# Mutating an antibody Fv against a Methylobacterium protein

The target was a Methylobacterium protein of unassigned function, possibly a single domain of it.

Target sequence: MTGGTISFAEARRRLDEAHAAEMKRGLELIGGIVRQVAEAQGITVEDARTLMAPKIAEQIAAMNELHRLAVIDLEVLAEEGPNPRDM

Starting Fv: VH: EVQLVESGGGVVQPGGSLRLSCAASGFDYFIQFYHWVRQAPGKGLEWVSVIVTLPGTTYYADSVKGRFSISRDDSKNSLYLQMNSLRTEDTALYYCAKATLEYDDGGRLSGLAIDVWGQGTTVTVSS VL: QSVLTQPPSASGTPGQRVTISCSGSSSNIGRRAVNWYQQLPGTAPKLLIYSNNKRASGVPDRFSGSKSGTSASLAISGLQSEDEADYYCAALGFIVIVVFGGGTKLTVL

A model of the two together, with the target as the first chain:
Amino acid sequence: MTGGTISFAEARRRLDEAHAAEMKRGLELIGGIVRQVAEAQGITVEDARTLMAPKIAEQIAAMNELHRLAVIDLEVLAEEGPNPRDM
Amino acid sequence: EVQLVESGGGVVQPGGSLRLSCAASGFDYFIQFYHWVRQAPGKGLEWVSVIVTLPGTTYYADSVKGRFSISRDDSKNSLYLQMNSLRTEDTALYYCAKATLEYDDGGRLSGLAIDVWGQGTTVTVSS
Amino acid sequence: QSVLTQPPSASGTPGQRVTISCSGSSSNIGRRAVNWYQQLPGTAPKLLIYSNNKRASGVPDRFSGSKSGTSASLAISGLQSEDEADYYCAALGFIVIVVFGGGTKLTVL
């Protein structure tokens, strides 16, 4: 990355920062969903969280997997450059 | 289980704006991938945009980046595509679609399969 | 231009086996799952094959998919007139950007 572009090290830092922000927002949204389920089913928030724990874990894993894909793609770009077929 | 119905297509002049809507039936508490995919007359499928409902992250095709905006209103279970600065090459049938996560044998996310499609809504951009 | 390359057309007679190729790169097919979509005339696409070789619900077992390196293939055995449609391959490209093939029009003669 040169000229008006950013370094790969800076791109990685920005990617990690974006992931942290997305995780924070995602956890807040999950908390809201848990409260909605608790209200709809007439149970405590703690009981709803326990009932939903496997799905919550899957959601967190999915968000982390999306980040891992982004990191891998960035690392491939650093090693091979932009997609040769498009250049 | 989930059904998608698009609306809001029409005829506009170049430079104009249009907002497409997609009503989703069925409820899903967690991560979903909602897409807009378009098909110009007599042409193939072109991916336009996706929203990842948790945390609401959006991605766009280079051809529409900066002009189109995908969003969701959870209270109405509805998806939108705001299209600005429209060009004649944006003329197409626009599909709303939903994808499911794909995992490989090692448990790693390997793809997205678009398993629900709407019927499409037509956008015509002409003078 | 489509990112994934498919032949623009294919044909066969009833009962034959037809294959449709899909060529990509290391940034998409080489590291991501391939999906196939069937689009019957005048209808929306539908998922046919996902995760390279798994059939979507309700898809006959005469449809099969495979992937090798940066290429994928859709095979239709026992070709029937109802198989006449457009077929699209797809995969994730950079990050979560979806890329499609240009489509193959299959004619049953």
């Amino acid at each position: 990355m040169t000229g008006g572009t950013i370094s790969f090290a800076e791109a990685r830092r920005r990617l990690d920062e974006a992931h942290a922000a997305e995780m924070k927002r995602g956890l807040e949204l999950i908390g809201g969903i848990v409260r909605q389920v608790a209200e709809a089913q007439g149970i405590t928030v703690e009981d709803a969280r326990t009932l939903m724990a496997p799905k919550i874990a899957e959601q967190i894993a999915a968000m982390n997997e999306l980040h891992r894909l982004a990191v891998i793609d960035l690392e491939v770009l650093a090693e091979e450059g932009p997609n040769p077929r498009d250049m | 289980e989930v059904q998608l119905v698009e609306s809001g297509g029409g005829v506009v002049q170049p430079g104009g704006s249009l907002r497409l809507s997609c009503a989703a039936s069925g409820f899903d508490y967690f991560i979903q991938f909602y897409h807009w995919v378009r098909q110009a007359p007599g042409k193939g499928l072109e991916w336009v945009s996706v929203i990842v409902t948790l945390p609401g992250t959006t991605y766009y095709a280079d051809s529409v980046k900066g002009r189109f905006s995908i969003s969701r209103d959870d209270s109405k279970n509805s998806l939108y595509l705001q299209m600005n600065s429209l060009r004649t090459e944006d003329t197409a049938l626009y599909y709303c679609a939903k994808a499911t996560l794909e995992y490989d044998d090692g448990g790693r996310l390997s793809g997205l399969a678009i398993d629900v499609w709407g019927q499409g809504t037509t956008v015509t951009v002409s003078s | 231009q489509s990112v994934l390359t498919q032949p623009p057309s294919a044909s066969g007679t009833p009962g034959q086996r037809v294959t449709i190729s899909c060529s990509g790169s290391s940034s998409n097919i080489g590291r991501r799952a391939v999906n196939w979509y069937q689009q019957l005339p005048g209808t929306a696409p539908k998922l046919l094959i996902y995760s390279n070789n798994k059939r979507a619900s309700g898809v006959p077992d005469r449809f099969s998919g495979s992937k090798s390196g940066t290429s994928a293939s859709l095979a239709i055995s026992g070709l029937q007139s109802e198989d006449e449609a457009d077929y699209y391959c797809a995969a994730l490209g950079f990050i979560v950007i979806v890329v499609f093939g240009g489509g193959t029009k299959l004619t049953v003669l």

The site was helical, with hydrophobic residues such as L29, I33, L66 and L69 among charged and polar ones such as E22, Q59, E65 and D73. Numbering runs sequentially along each chain, and residues given without a chain name are the target's.

Nothing was tested at the bench: all structures and binding effects came from a model. Each round mutated the incumbent, the best design up to that point.

## Round 1: heavy-chain F30Y + I31V + L109F

In CDR-H1, heavy-chain F30 lay against target M52, K55 and Q59, and heavy-chain I31 held Q59 through packing and a backbone hydrogen bond. Heavy-chain L109, in CDR-H3, contacted E65, L66 and L69. Predicted affinity was much lower. The model could not place the variant reliably, so no contact or single mutation could be blamed.

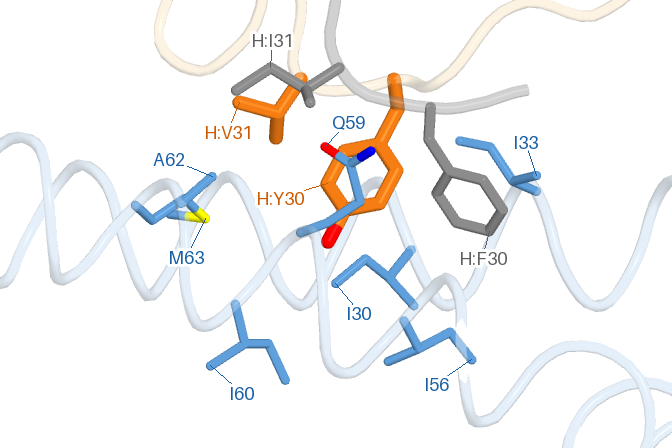
Heavy-chain F30Y + I31V near target I33, Q59 and M63, with old side chains gray, new ones orange and target residues blue. In every panel, a dashed line is a polar contact in that particular model; a bond that most other predictions lack is treated as absent in the text.

## Round 2: light-chain S26R + F94D

Light-chain S26 (CDR-L1) grazed target E80, and light-chain F94 (CDR-L3) rested on D73. The pair was expected to reduce affinity. The arginine formed a salt bridge with E80, but the aspartate hardly reached D73, plausibly because like charges repel.

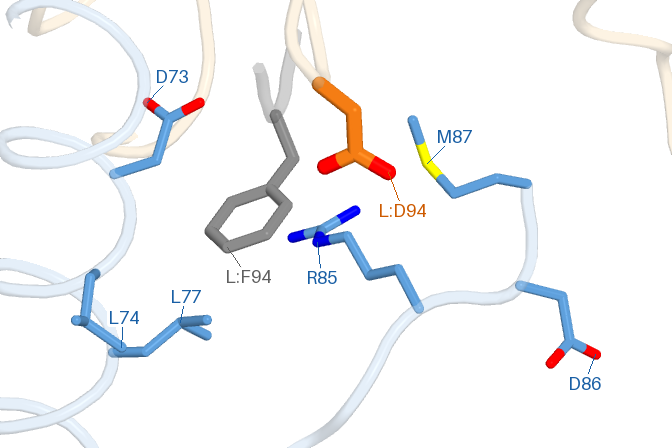
Light-chain F94D near target D73 and L77.

## Round 3: heavy-chain P55I + G106N, light-chain G93A

Heavy-chain P55 (CDR-H2) contacted target E22 and R25, heavy-chain G106 had no stable partner, and light-chain G93 brushed D73. Predicted binding was weaker. The isoleucine kept only E22, the asparagine found no partner and the alanine met D86. Heavy-chain R108 lost its salt bridge to E65, a possible cost.

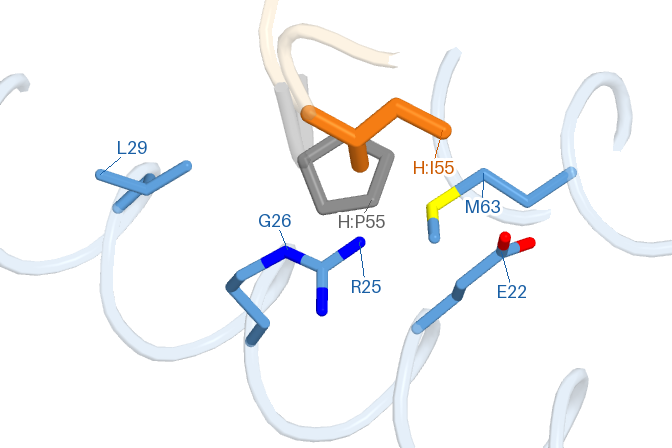
Heavy-chain P55I near target E22, R25 and M63.

## Round 4: heavy-chain V52I + P55I

In CDR-H2, heavy-chain V52 only just reached target L66, while heavy-chain P55 sat on E22 and R25, with a backbone hydrogen bond to the latter. Predicted affinity was higher, and the variant became the incumbent. Heavy-chain I52 now packed against L66, and heavy-chain I55 against E22 and M63. Fuller hydrophobic coverage probably helped, though heavy-chain P55I had also appeared in the previous loss.

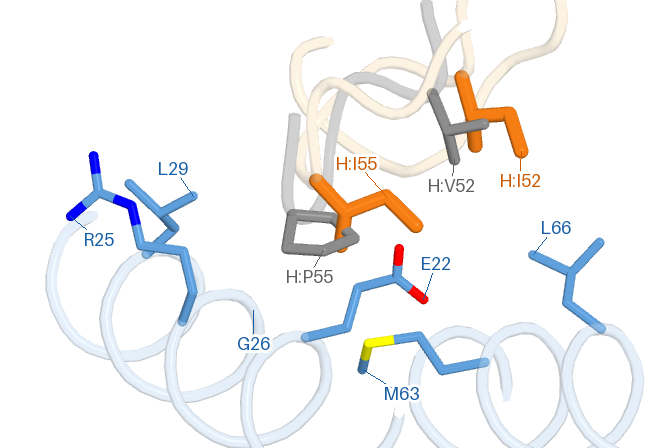
Heavy-chain V52I + P55I near target E22, M63 and L66.

## Round 5: heavy-chain I55N + L109R

Heavy-chain I55 contacted target E22 and M63; heavy-chain L109 lay across E65, L66 and L69. The variant was expected to be a much weaker binder. No dependable pose emerged. Placing polar groups against hydrophobic surface may have been costly, but no contacts were available to support this.

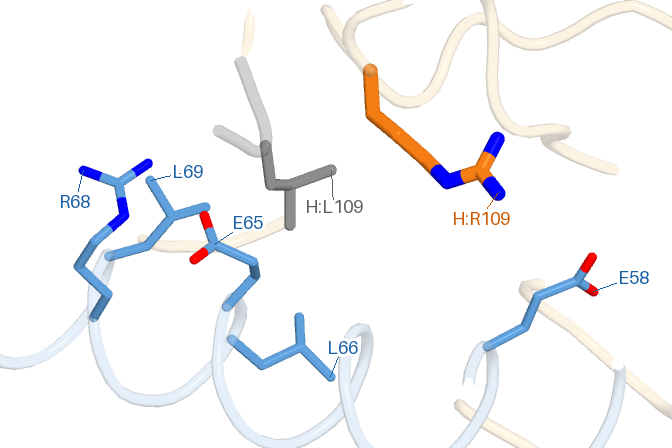
Heavy-chain L109R, overlaid on the earlier design's pose, near target E65, R68 and L69.

## Round 6: heavy-chain F30W, light-chain R32N

Heavy-chain F30 touched target I33, K55 and Q59, and light-chain R32 (CDR-L1) formed a salt bridge with D73. Predicted affinity came out lower. The tryptophan added M52, but the asparagine made no lasting contact, and heavy-chain R108 lost its bridge to E65. The lost charge pairing may have outweighed the extra packing.

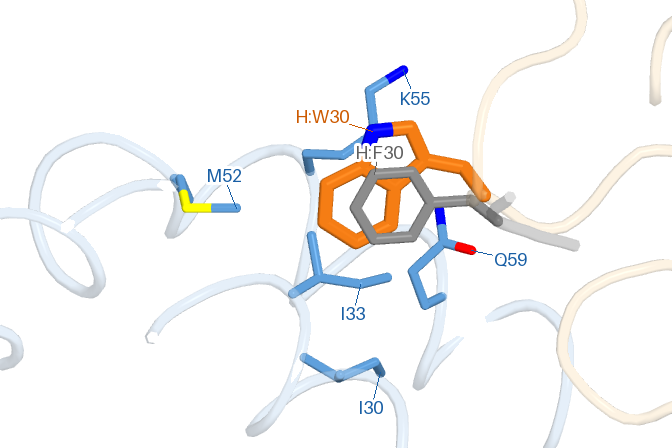
Heavy-chain F30W near target I33, M52, K55 and Q59.

## Round 7: heavy-chain D28R, light-chain S26N

Both positions were peripheral: heavy-chain D28 skimmed target K55, and light-chain S26 skimmed E80. Predicted binding weakened. Neither replacement held a contact. Swapping an acid for a base near K55 may have been unfavorable, though the contacts explained little.

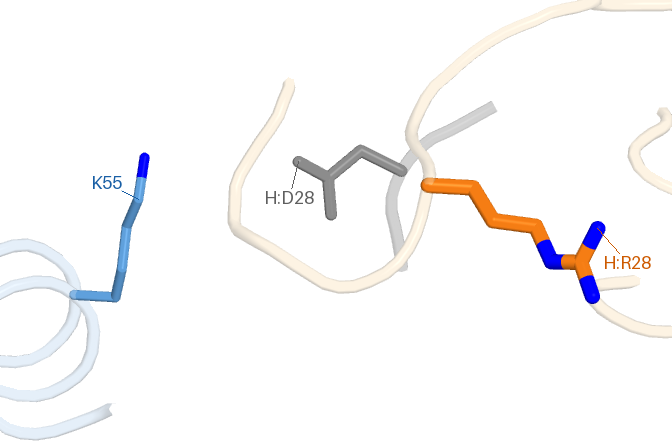
Heavy-chain D28R near target K55.

## Round 8: heavy-chain T57R, light-chain F94R

Heavy-chain T57 (CDR-H2) hydrogen-bonded to target E22, and light-chain F94 lay on D73. Together the mutations were expected to enhance affinity, and both were carried forward. Each arginine formed a salt bridge with its neighboring acid, while light-chain R32 gave up its own bridge to D73. Matching charges at both ends of the site was the likely benefit.

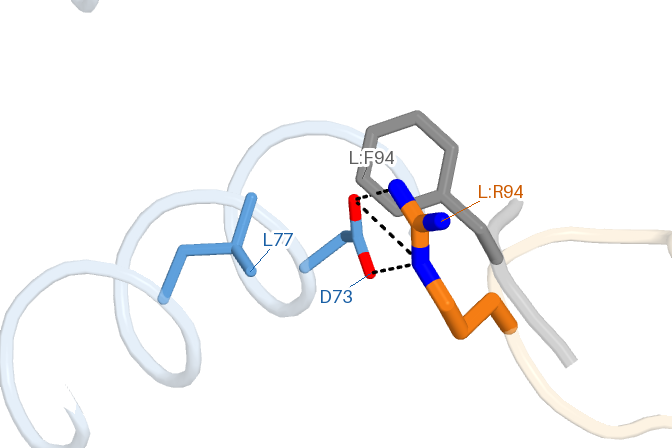
Light-chain F94R near target D73 and L77.

## Round 9: heavy-chain Y29N + F33L

In CDR-H1, heavy-chain Y29 contacted target I33, and heavy-chain F33 contacted L66. Predicted affinity was about the same, so the incumbent stayed. The asparagine still reached I33, but the leucine lost L66. Heavy-chain L109 picked up that contact, perhaps compensating, and the D73 bridge passed from light-chain R94 to light-chain R32.

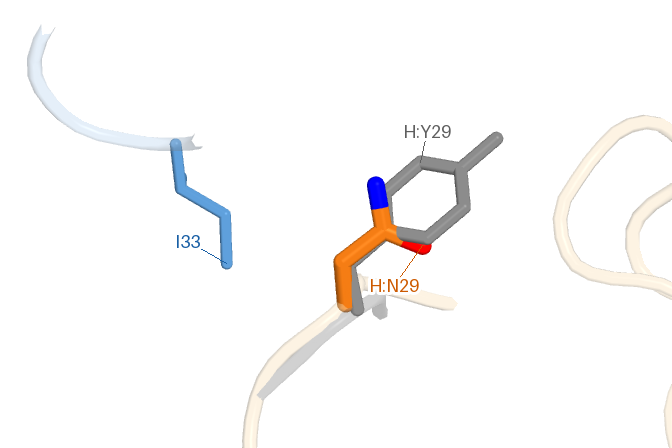
Heavy-chain Y29N near target I33.

## Round 10: heavy-chain L54V, light-chain R94N

Heavy-chain L54 (CDR-H2) covered target L29 and I30, and light-chain R94 paired with D73. Predicted binding was far weaker. The shorter valine lost I30, and the asparagine touched D73 without a salt bridge. Either loss could have contributed.

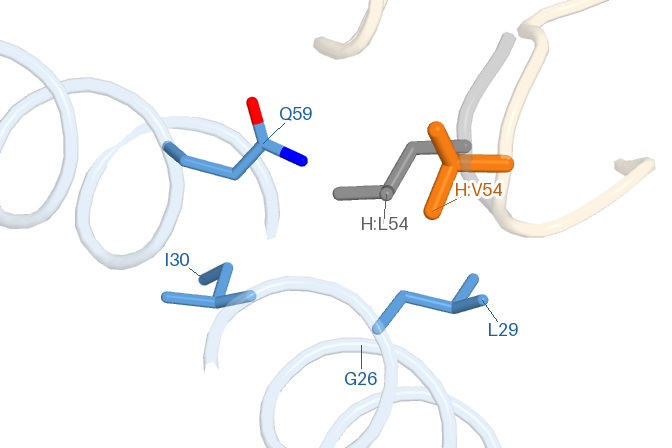
Heavy-chain L54V near target L29 and I30.

## Round 11: heavy-chain Y29N + I31M, light-chain R32Y

Heavy-chain Y29 touched target I33, heavy-chain I31 engaged Q59 and A62, and light-chain R32 by now only grazed L69. This variant was expected to be a stronger binder and replaced the incumbent. The asparagine retained I33, the methionine extended to M63 while keeping the backbone hydrogen bond to Q59, and the tyrosine settled on L69. The added hydrophobic packing offered a likely explanation, although no mutation was tested alone.

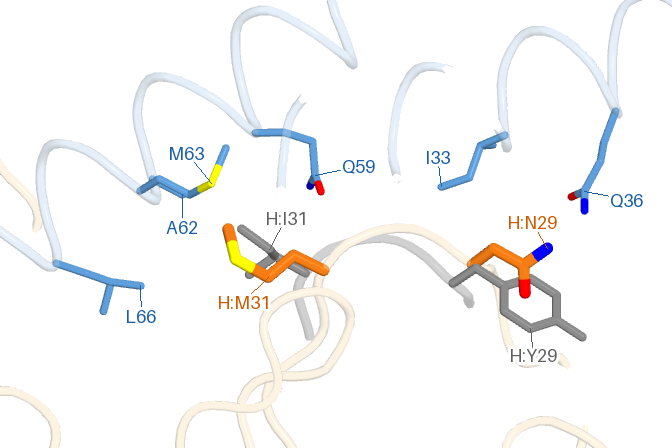
Heavy-chain Y29N + I31M near target I33, Q59, A62 and M63.

## Round 12: heavy-chain Y103W + G107S + L109Y

In CDR-H3, heavy-chain Y103 brushed target E58, A62 and E65, heavy-chain G107 brushed E65, and heavy-chain L109 packed against E65 and L69. The combination was expected to reduce affinity. The tryptophan lay against A61 and E65 and the serine changed little, but the tyrosine lost L69. An aromatic ring may fit poorly there, which would also agree with round 1.

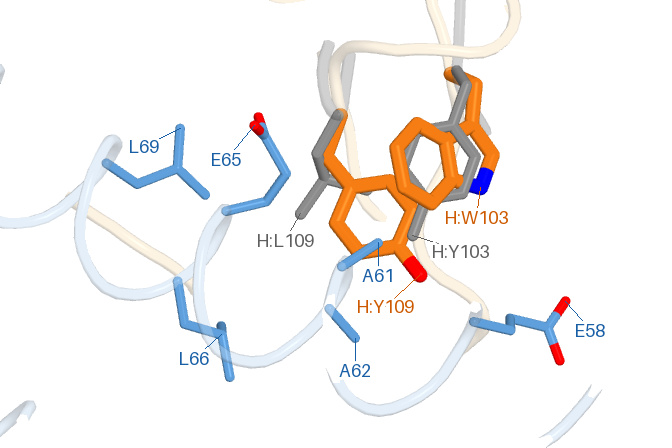
Heavy-chain Y103W + L109Y near target A61, E65 and L69.

## Round 13: heavy-chain I55F, light-chain R94S

Heavy-chain I55 rested on target E22, and light-chain R94 bridged to D73. Predicted affinity was sharply lower. The phenylalanine contacted E22 and M63, whereas the serine scarcely reached D73. As in round 10, losing the arginine was a plausible cause, though the ring could have contributed.

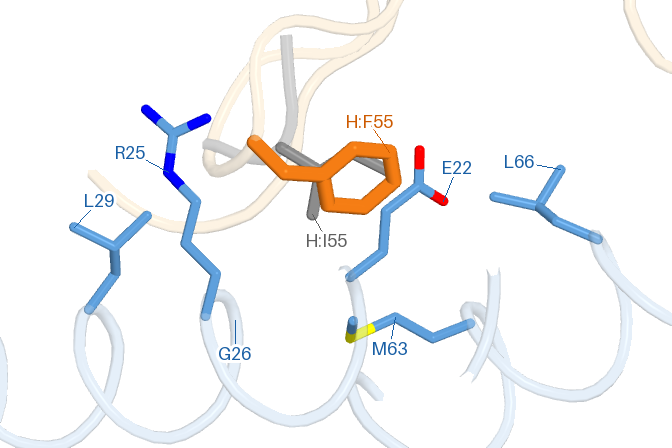
Heavy-chain I55F near target E22 and M63.

## Round 14: heavy-chain R57N, light-chain R94L

Heavy-chain R57 paired with target E22 and touched L66, while light-chain R94 paired with D73. Predicted binding was weaker. The asparagine hydrogen-bonded to E22 and the leucine lay on D73, suggesting that neutral contacts did not fully replace the salt bridges.

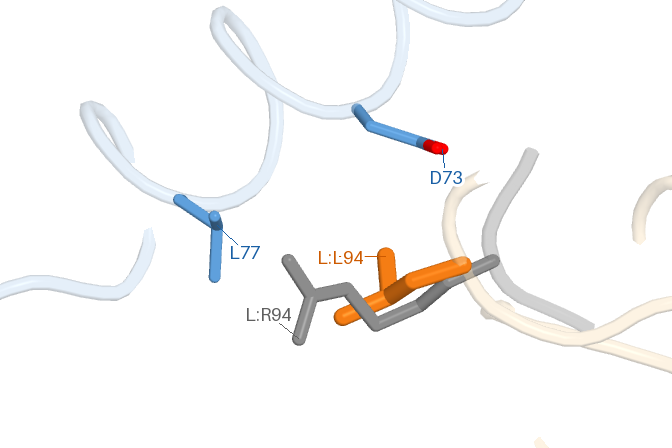
Light-chain R94L near target D73 and L77.

## Round 15: heavy-chain G107N + R108K

Heavy-chain G107 grazed target E65, and heavy-chain R108 lay against the like-charged R68. Predicted affinity was essentially unchanged, and neither mutation was kept. The asparagine remained marginal and the lysine still contacted R68, so this edge of CDR-H3 appeared tolerant.

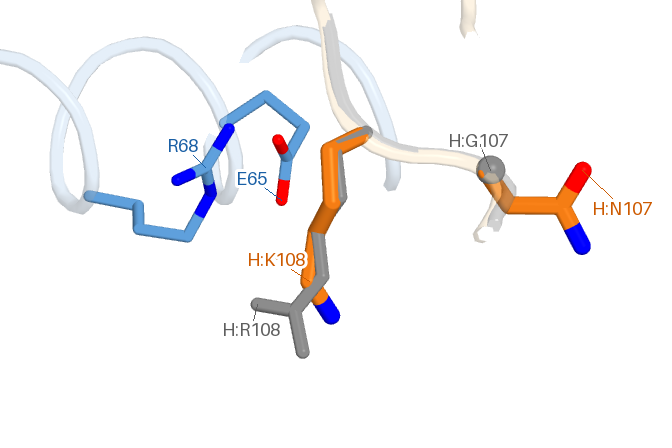
Heavy-chain G107N + R108K near target E65 and R68.

## Round 16: heavy-chain L109A, light-chain R31I

Heavy-chain L109 contacted target E65 and L69, with a backbone hydrogen bond to E65; light-chain R31 (CDR-L1) leaned on I72. Predicted binding stayed about level, leaving the incumbent in place. The alanine kept those contacts and added a backbone hydrogen bond to R68, while the isoleucine only brushed I72 and V76. Backbone placement may matter more than bulk at heavy-chain position 109.

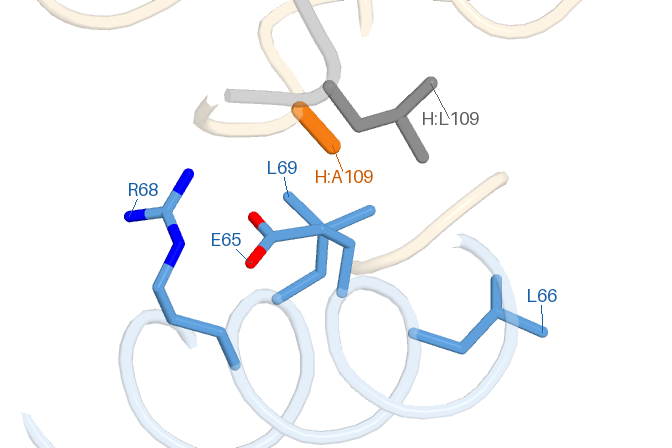
Heavy-chain L109A near target E65, R68 and L69.

## The final design

The round 11 design was the best overall, with a confidently modelled interface and much higher predicted affinity than the start. It carried heavy-chain Y29N + I31M + V52I + P55I + T57R and light-chain R32Y + F94R.

Final Fv: VH: EVQLVESGGGVVQPGGSLRLSCAASGFDNFMQFYHWVRQAPGKGLEWVSVIITLIGRTYYADSVKGRFSISRDDSKNSLYLQMNSLRTEDTALYYCAKATLEYDDGGRLSGLAIDVWGQGTTVTVSS VL: QSVLTQPPSASGTPGQRVTISCSGSSSNIGRYAVNWYQQLPGTAPKLLIYSNNKRASGVPDRFSGSKSGTSASLAISGLQSEDEADYYCAALGRIVIVVFGGGTKLTVL

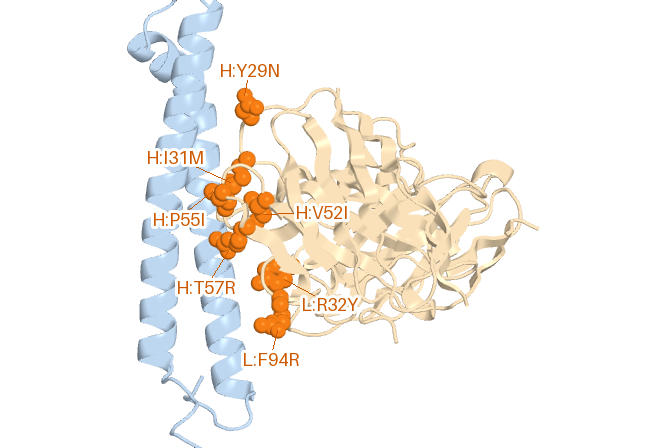
The final complex, with the target pale blue, the binder pale orange and side chains that differ from the start as orange spheres.

## What this target wants from a binder

The predictions favored hydrophobic packing flanked by positive charges, although every mutation was judged in combination with others. Arginines at heavy-chain 57 and light-chain 94 suited target E22 and D73. Every variant that replaced light-chain R94 had weaker predicted binding.

Between those anchors, the preferred design placed heavy-chain F30 against I33, M52, K55 and Q59, heavy-chain M31 against Q59, A62 and M63, and heavy-chain F33 and I52 against L66. Heavy-chain L54 covered L29 and I30, while light-chain Y32 and I95 met L69. Heavy-chain 109 supplied a backbone hydrogen bond to E65 and accommodated leucine or alanine.

The predictions argued against an acid facing D73, a shorter side chain at heavy-chain 54, asparagine or phenylalanine at heavy-chain 55, and aromatics or arginine at heavy-chain 109.